# Substitutions in a minibinder against UreE

The target was UreE from Verminephrobacter eiseniae, a urease accessory protein from a family that helps deliver nickel to urease.

Target sequence: MLTVSRLIPRGQGLAPVLRQRASTVELDWELRQKSRLSATDSAGRALGIFLPRGTRLRGGDMLVAEDGSLVRVLATPQPVLLISACPKHGSPFDLTRAAYHLGNRHVPIELQPDHLKIEPDPVLADMLRALHLIVQADNLPFEPEGGAYAAGQGGGHGPHGQHTHPHH

Starting 74-residue minibinder: MTIKEYLEIKLEAIAKRLEEEEQKEEPDKKVIKELESKFRFLTKLYLNSDKINLEDKEDREFFEEVKKIFSEFQ

Predicted structure:
């Protein structure tokens, strides 16, 4: 078992040759929320991933193994709902409004310029179709937006110890 | 040339050698393992290159030894 205790977010600052020679590990969103897990890379090596608690993995992250080798995280395709504006009568603002309503429900959302992705949920699908959005089931990578900070301070940021969301 | 740029050049040379060997009809597994070990060593050094200070004598001597070991990869 090859130990992984370090992560380079999005592989930032790495020379292209390091990305090109890296092996890969395919993980769905549920697994990528874990900071401790086992997996097998594309070279057939068993990995023991032991990152600081609360670390989440995203597609494109580079794992640093104890032997100096690099492993790129890939977001494996999984069941999702694709949400898009109606091509005949919709507008891009329809997706903005949908994201607002989904966010109020604390639904994990992947935001894209021309569509949204969420996990399959028949109640949410019915709601979105009632708003005249196109909802299609598919099997695709799922990378929901990271959480924003809510207010943890008393001065107008809420009393619940949550992060404050930047709002502009 | 910076330390990081030097190491990147050597990493690229080793990767080219690896690609050439991997594409042979009968790749030599011992050659591949040796090249991969060298690639991993330089990757570790690359990731820590900010910690090498050539104004320090010990670091200068260390980096000169690295250059000798990897001189064949140009």
């Amino acid at each position: 078992m090859l130990t992984v205790s370090r992560l380079i977010p999005r592989g930032q600052g790495l020379a292209p040759v390091l990305r090109q020679r890296a092996s890969t590990v395919e993980l769905d969103w549920e697994l990528r929320q874990k900071s401790r897990l086992s997996a097998t890379d594309s070279a057939g090596r068993a990995l023991g991933i032991f990152l600081p608690r609360g670390t989440r993995l995203r597609g494109g992250d580079m794992l640093v193994a104890e032997d100096g080798s690099l492993v790129r995280v890939l977001a494996t395709p999984q069941p999702v709902l694709l949400i898009s504006a109606c091509p005949k009568h919709g507008s891009p603002f329809d997706l903005t409004r949908a994201a607002y309503h989904l966010g109020n429900r604390h639904v994990p959302i992947e935001l894209q310029p021309d569509h949204l992705k969420i996990e399959p949920d028949p109640v949410l699908a019915d709601m979105l179709r009632a708003l005249h959005l196109i909802v299609q089931a598919d099997n695709l990578p799922f990378e929901p937006e990271g959480g924003a900070y809510a207010a943890g301070q008393g001065g107008g940021h809420g009393p619940h110890g949550q992060h404050t969301h930047p709002h502009h | 040339m910076t330390i990081k740029e030097y190491l990147e050049i050597k990493l690229e040379a080793i990767a080219k050698r690896l690609e050439e060997e991997e594409q042979k009809e009968e790749p030599d597994k011992k050659v591949i393992k040796e090249l991969e070990s060298k690639f991993r060593f330089l990757t570790k050094l690359y990731l820590n290159s900010d910690k090498i200070n050539l104004e320090d004598k010990e670091d200068r001597e260390f980096f000169e030894e690295v250059k000798k070991i990897f001189s064949e990869f140009q």

The target site combined a loop (Gly13 to Ala15), a short helix (Pro16 to Arg21), and strands carrying Arg6, Ile8, Val64 and Leu70, with Glu66 and Asp67 in an adjoining turn. All structures were computed, and each effect reflects a prediction model's assessment of the interface, not a measurement. Each candidate was made from the template, meaning the best design up to that point.

## E12K + S71A

Computed binding went down with E12K + S71A. In the binder's first helix, Lys12 touched target Val17 as Glu12 had, while loop position 71 had no steady contact either way. Binder Phe39 lost Val17, and binder Lys44 gained a hydrogen bond to the target Glu66 backbone. Neither substitution could be blamed individually.

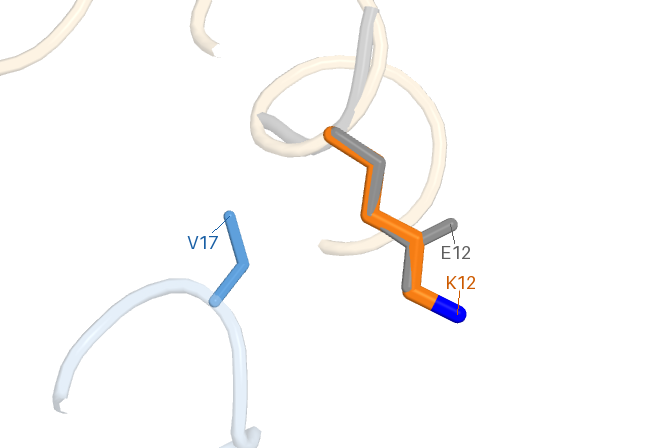
E12K beside target Val17, with the old side chain gray, the new one orange and target residues blue. In every panel, a dashed line is a polar contact in that particular model; a bond that most other predictions lack is treated as absent in the text.

## E12N + K44I

The pair E12N + K44I was expected to reduce affinity. Asn12 still met target Val17, but Ile44, in the second helix, kept only Gly68 of lysine's two target partners, Asp67 and Gly68. Losing Asp67 may have mattered, as may removing the charge at position 12.

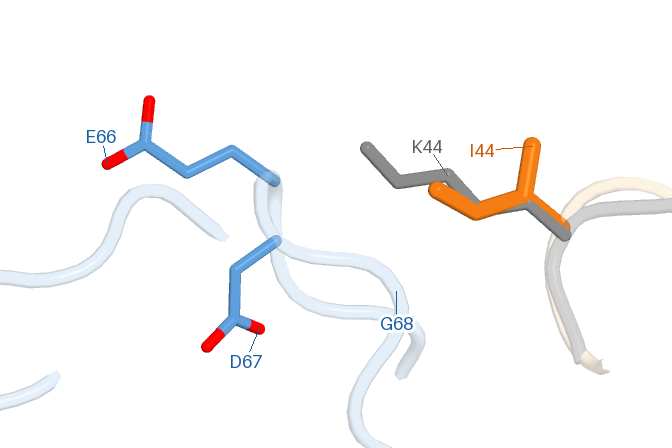
K44I near target Glu66, Asp67 and Gly68.

## E8A

E8A left computed binding about level, and the template stayed. Glu8 in the first helix had rested against target Ala15, whereas alanine only grazed that residue and Val17. The original contact apparently contributed little.

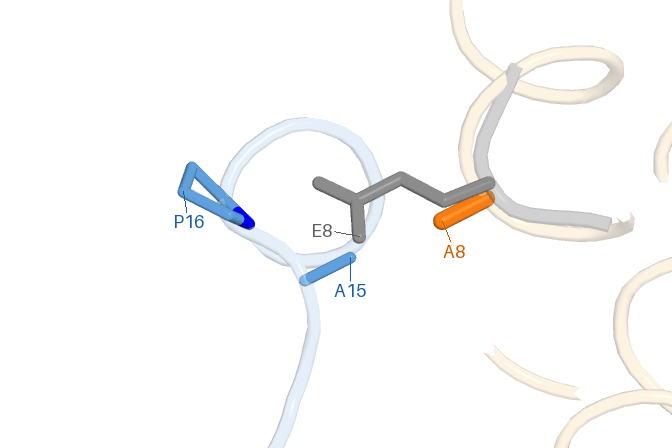
E8A with target Ala15 and Pro16.

## L47I + N48D

With L47I + N48D, computed binding went up, and this candidate became the template. In the second helix, Ile47 kept leucine's contact with target Val64 and added Ile8. Asn48 had hardly reached target Arg6, but Asp48 formed a salt bridge with it. Both made chemical sense: a differently branched hydrocarbon against nonpolar strand residues, and an acid opposite a base.

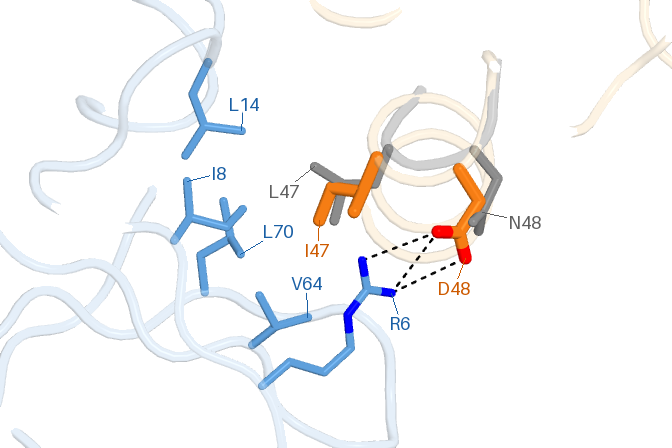
L47I + N48D facing target Arg6, Ile8, Leu14, Val64 and Leu70.

## E22Q + Y46F

E22Q + Y46F lowered predicted affinity. Gln22 lost the first helix's salt bridge to target Arg21. In the second helix, Phe46 still lay against target Leu14, Ala15 and Leu18, but lacked the hydroxyl that had hydrogen bonded to the target backbone at Gly13 and Ala15. Binder Arg40 also lost target Gly68 and Ser69. Either missing polar interaction could have contributed.

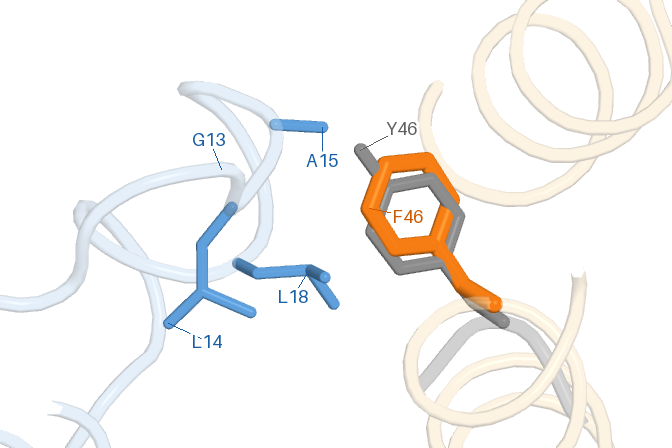
Y46F against target Gly13, Leu14, Ala15 and Leu18.

## L11A

L11A was expected to enhance affinity and was carried forward. Leu11 in the first helix had leaned on target Leu18, while alanine only brushed it and Val17. Binder Ile47 gained target Leu14, although binder Ala15 and Thr43 lost target Arg21 and Leu18, respectively. Perhaps the smaller side chain let the helices settle differently, so a contact need not be worth keeping just because it is hydrophobic.

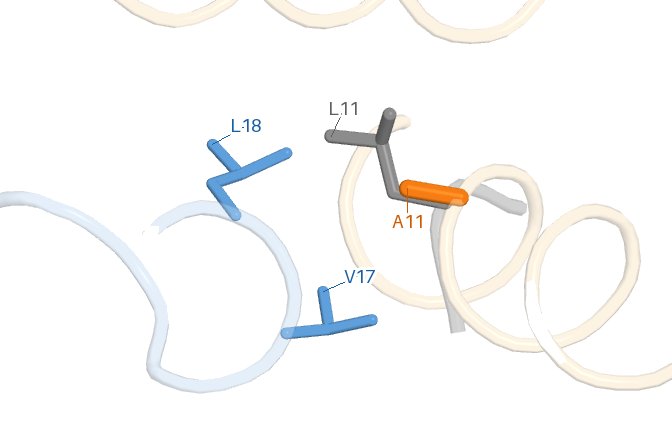
L11A next to target Val17 and Leu18.

## I47L + D48N

Reverting through I47L + D48N sent computed binding down. Leu47 held target Val64 but lost Ile8 and Leu14, and Asn48 gave up the salt bridge to target Arg6. This supported the earlier pair without separating its members.

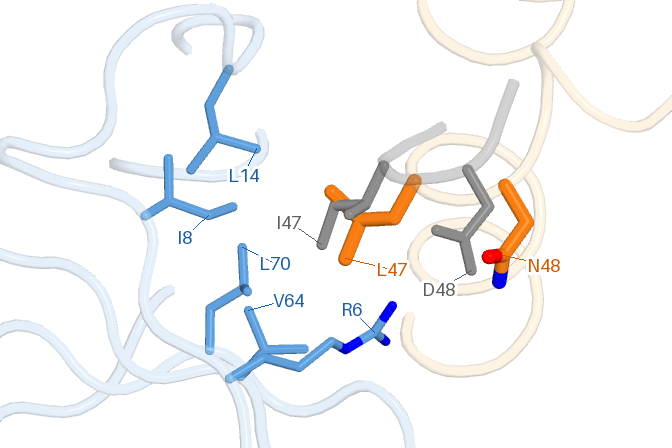
I47L + D48N opposite target Arg6, Ile8, Leu14 and Val64.

## I32L + K44L

Computed binding rose with I32L + K44L, giving a new template. Position 32 in the second helix had no steady target contact before or after, and Leu44 met target Asp67 and Gly68 just as lysine had. The contacts did not explain the gain, though leucine may be cheaper to bury than a charged side chain.

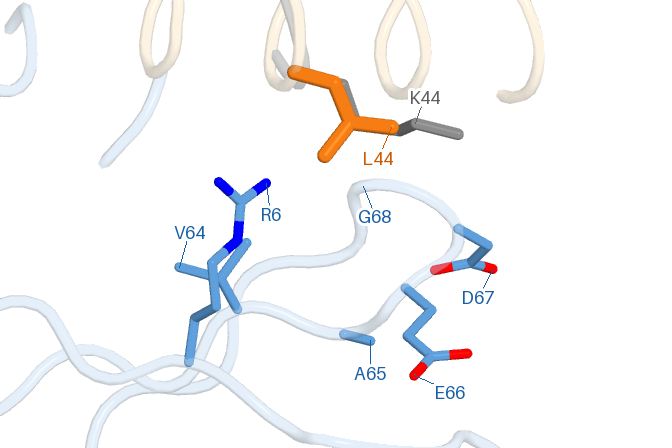
K44L near target Arg6 and the stretch from Val64 to Gly68.

## R40K + Y46H

R40K + Y46H made little difference to predicted affinity and was not kept. Lys40 in the second helix preserved the salt bridge to target Asp67, but lost Ser69 and sat near the like charge of target Arg45. His46 retained the ring's contacts without the hydrogen bond to target Gly13, suggesting that this bond was dispensable here.

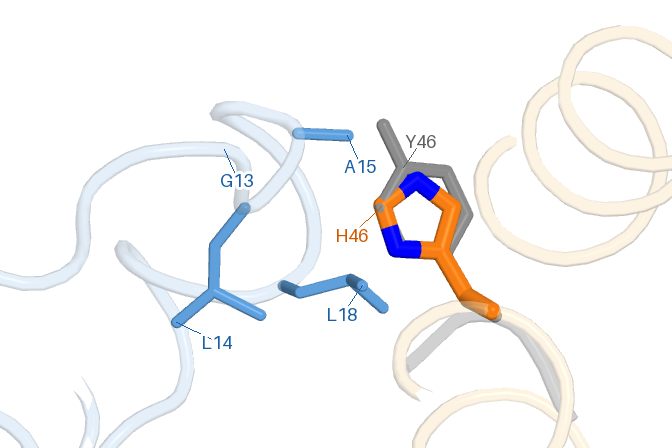
Y46H beside target Gly13, Leu14, Ala15 and Leu18.

## I47L

On its own, I47L was expected to reduce affinity. Leucine touched target Arg6, Ile8 and Val64 but no longer Leu14. Since leucine and isoleucine are isomers, the preference probably came from shape, with isoleucine's branching fitting this patch better.

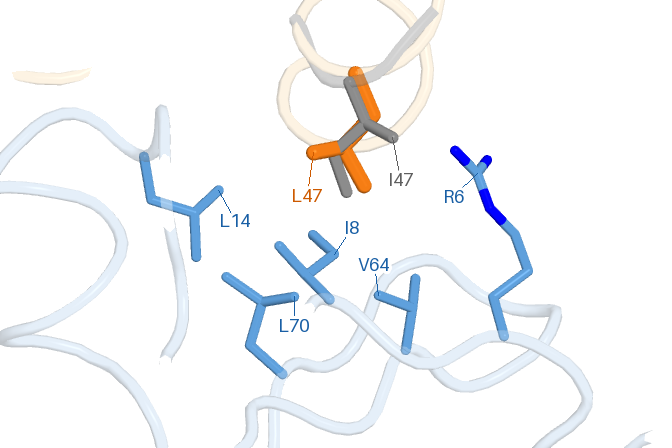
I47L among target Arg6, Ile8, Leu14, Val64 and Leu70.

## R40K + L44K

Computed binding fell for R40K + L44K. Lys40 again kept the bridge to target Asp67, lost Ser69 and approached Arg45. Lys44 kept leucine's contacts and even added a hydrogen bond to the target Glu66 backbone. Because R40K had been tolerated alongside Y46H, suspicion fell on Lys44, although it was not isolated.

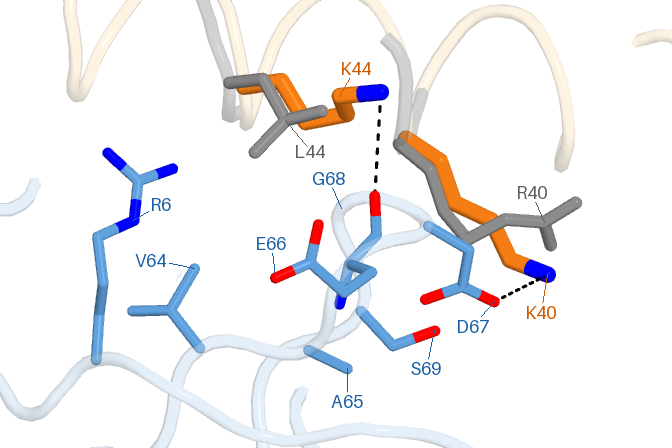
R40K + L44K with target Arg6 and Val64 through Ser69.

## R40N + T43V

Predicted affinity held roughly steady with R40N + T43V, leaving the template unchanged. Asn40 touched target Gly68 and Ser69 but lost the Asp67 salt bridge. One helical turn along, Val43 added target Gly68 to threonine's Leu70 contact, while binder Ile47 lost target Leu14. Either the losses were minor or valine compensated for them.

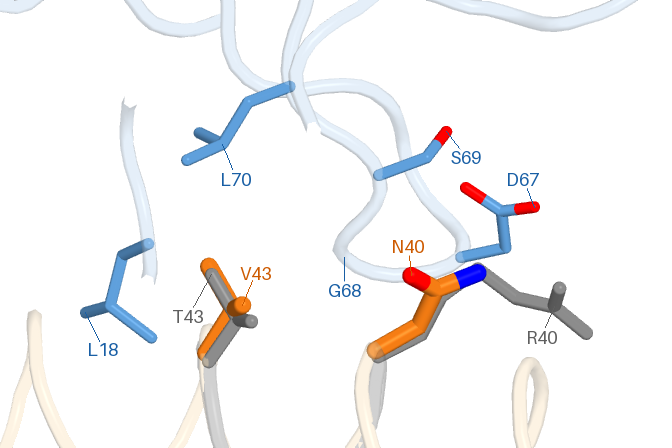
R40N + T43V facing target Leu18 and Asp67 through Leu70.

## L18Q + E22Q

A drop in affinity was expected from L18Q + E22Q. Binder Leu18 had lain against target Arg21, and Gln18 hydrogen bonded to it instead, while Gln22 lost its salt bridge. Binder Glu36 picked up a bridge to Arg21, evidently without making up the difference. Both candidates containing E22Q had fared worse, which suggested, but did not prove, that Glu22 mattered.

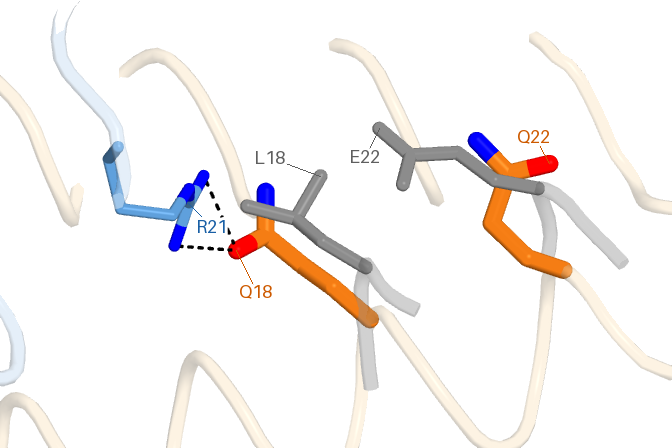
L18Q + E22Q around target Arg21.

## E25K + K29E

The charge swap E25K + K29E scarcely moved computed binding and was set aside. Neither binder position, 25 in a loop or 29 in the second helix, held a steady target contact with either charge.

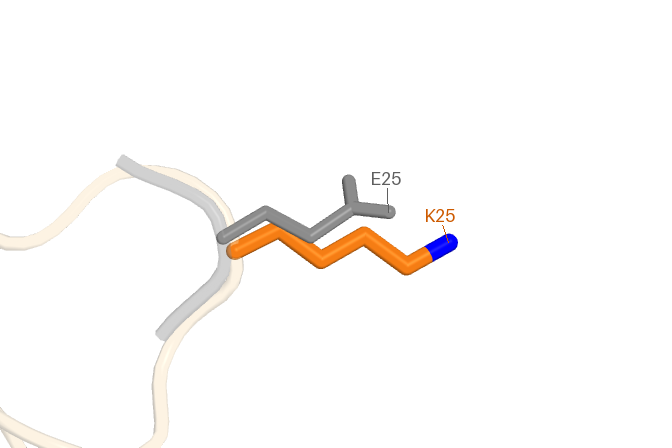
E25K, with no target residue close enough to draw.

## E12K

Computed binding went down slightly with E12K alone. Both side chains touched target Val17, and binder Leu44 lost target Asp67. That loss had also occurred without penalty in R40K + Y46H, so the contacts offered no clear explanation.

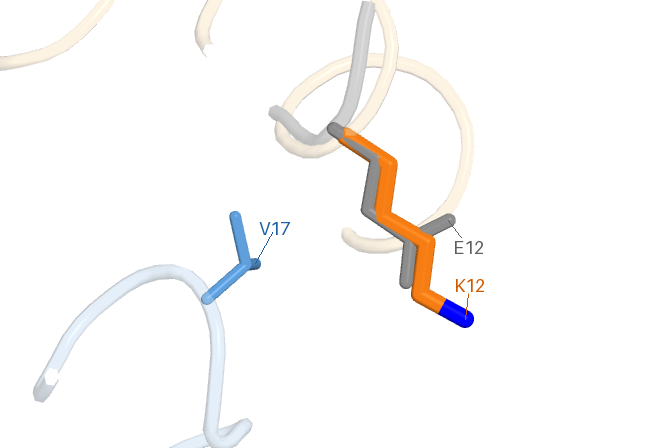
E12K alongside target Val17.

## F39L + D48W

F39L + D48W was expected to reduce affinity sharply. Phe39 in the second helix had covered target Leu18 and Arg21, which the smaller leucine only skimmed. Tryptophan at 48 removed the salt bridge and hardly engaged target Arg6. Weakening two separate parts of the interface plausibly accounted for the large drop, in unknown proportions.

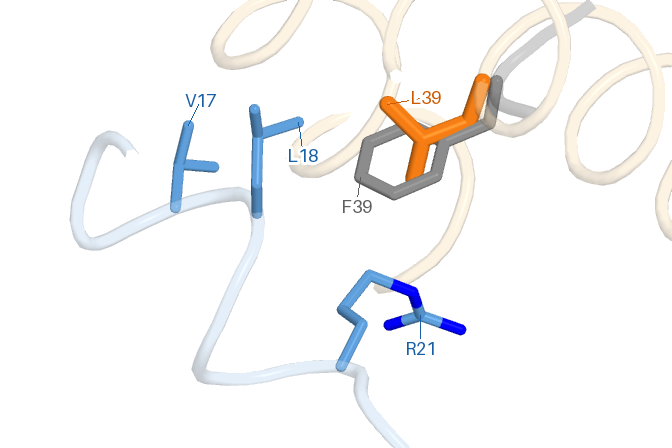
F39L over target Val17, Leu18 and Arg21.

## D48Q

The single substitution D48Q brought computed binding down. Glutamine still contacted target Arg6, as binder Ile47 now did too, but a neutral amide cannot form a salt bridge. This pointed to the negative charge as the useful feature of Asp48.

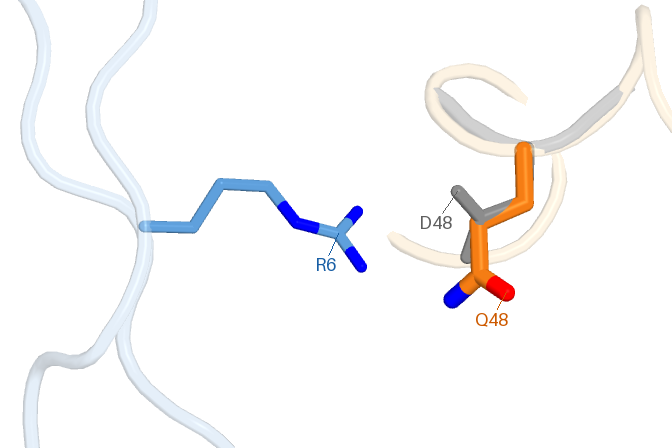
D48Q opposite target Arg6.

## L18W

With L18W, expected affinity was essentially unchanged, and the template stood. Tryptophan lay against target Arg21 as binder Leu18 had, so this position seemed to accept extra bulk without profiting from it.

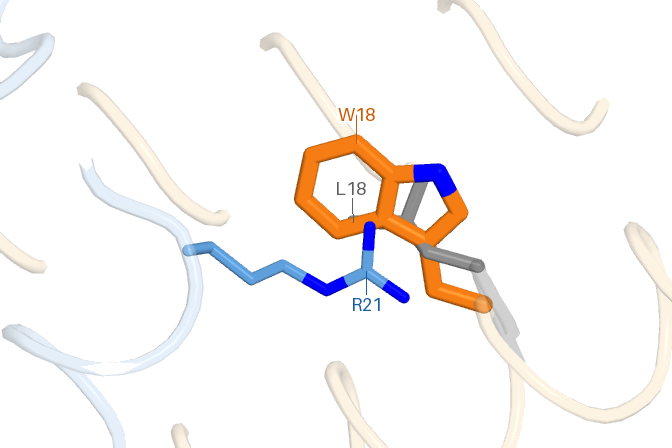
L18W beside target Arg21.

## The final design and what the target favored

The best design was the candidate from the I32L + K44L step, carrying L11A + I32L + K44L + L47I + N48D in all. Its computed binding was far above that of the start, and its interface was predicted with confidence.

Final sequence: MTIKEYLEIKAEAIAKRLEEEEQKEEPDKKVLKELESKFRFLTLLYIDSDKINLEDKEDREFFEEVKKIFSEFQ

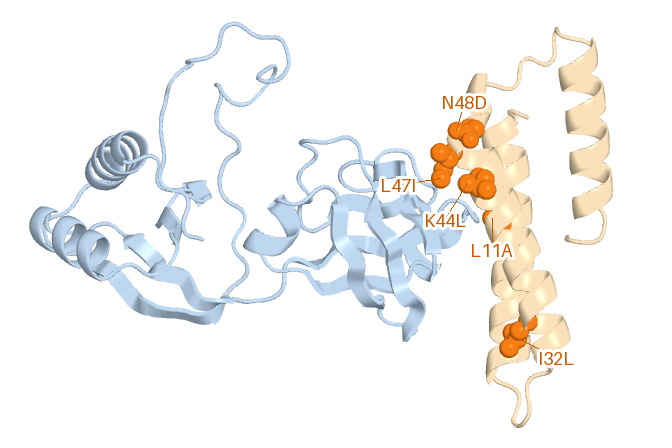
The final complex, with the target pale blue, the binder pale orange and side chains that differ from the start as orange spheres.

The predictions favored an interface carried mainly by the binder's second helix. Single substitutions gave the firmest preferences: isoleucine over leucine at 47 against target Ile8, Leu14 and Val64, acidic Asp48 opposite target Arg6, and, on the first helix, small alanine over leucine at 11.

Paired substitutions gave more tentative support to aromatic Phe39 over target Leu18 and Arg21, acidic Glu22 beside that arginine, and nonpolar Leu44 against target Asp67 and Gly68. A ring at binder position 46 consistently covered target Leu14, Ala15 and Leu18, while binder positions 8, 18, 40 and 43 allowed some variation.

The predictions argued against neutralizing Asp48, returning to leucine at 47 or 11 and, mildly, placing lysine at 12. With less certainty, they also disfavored neutralizing Glu22, shrinking Phe39 or restoring lysine at 44.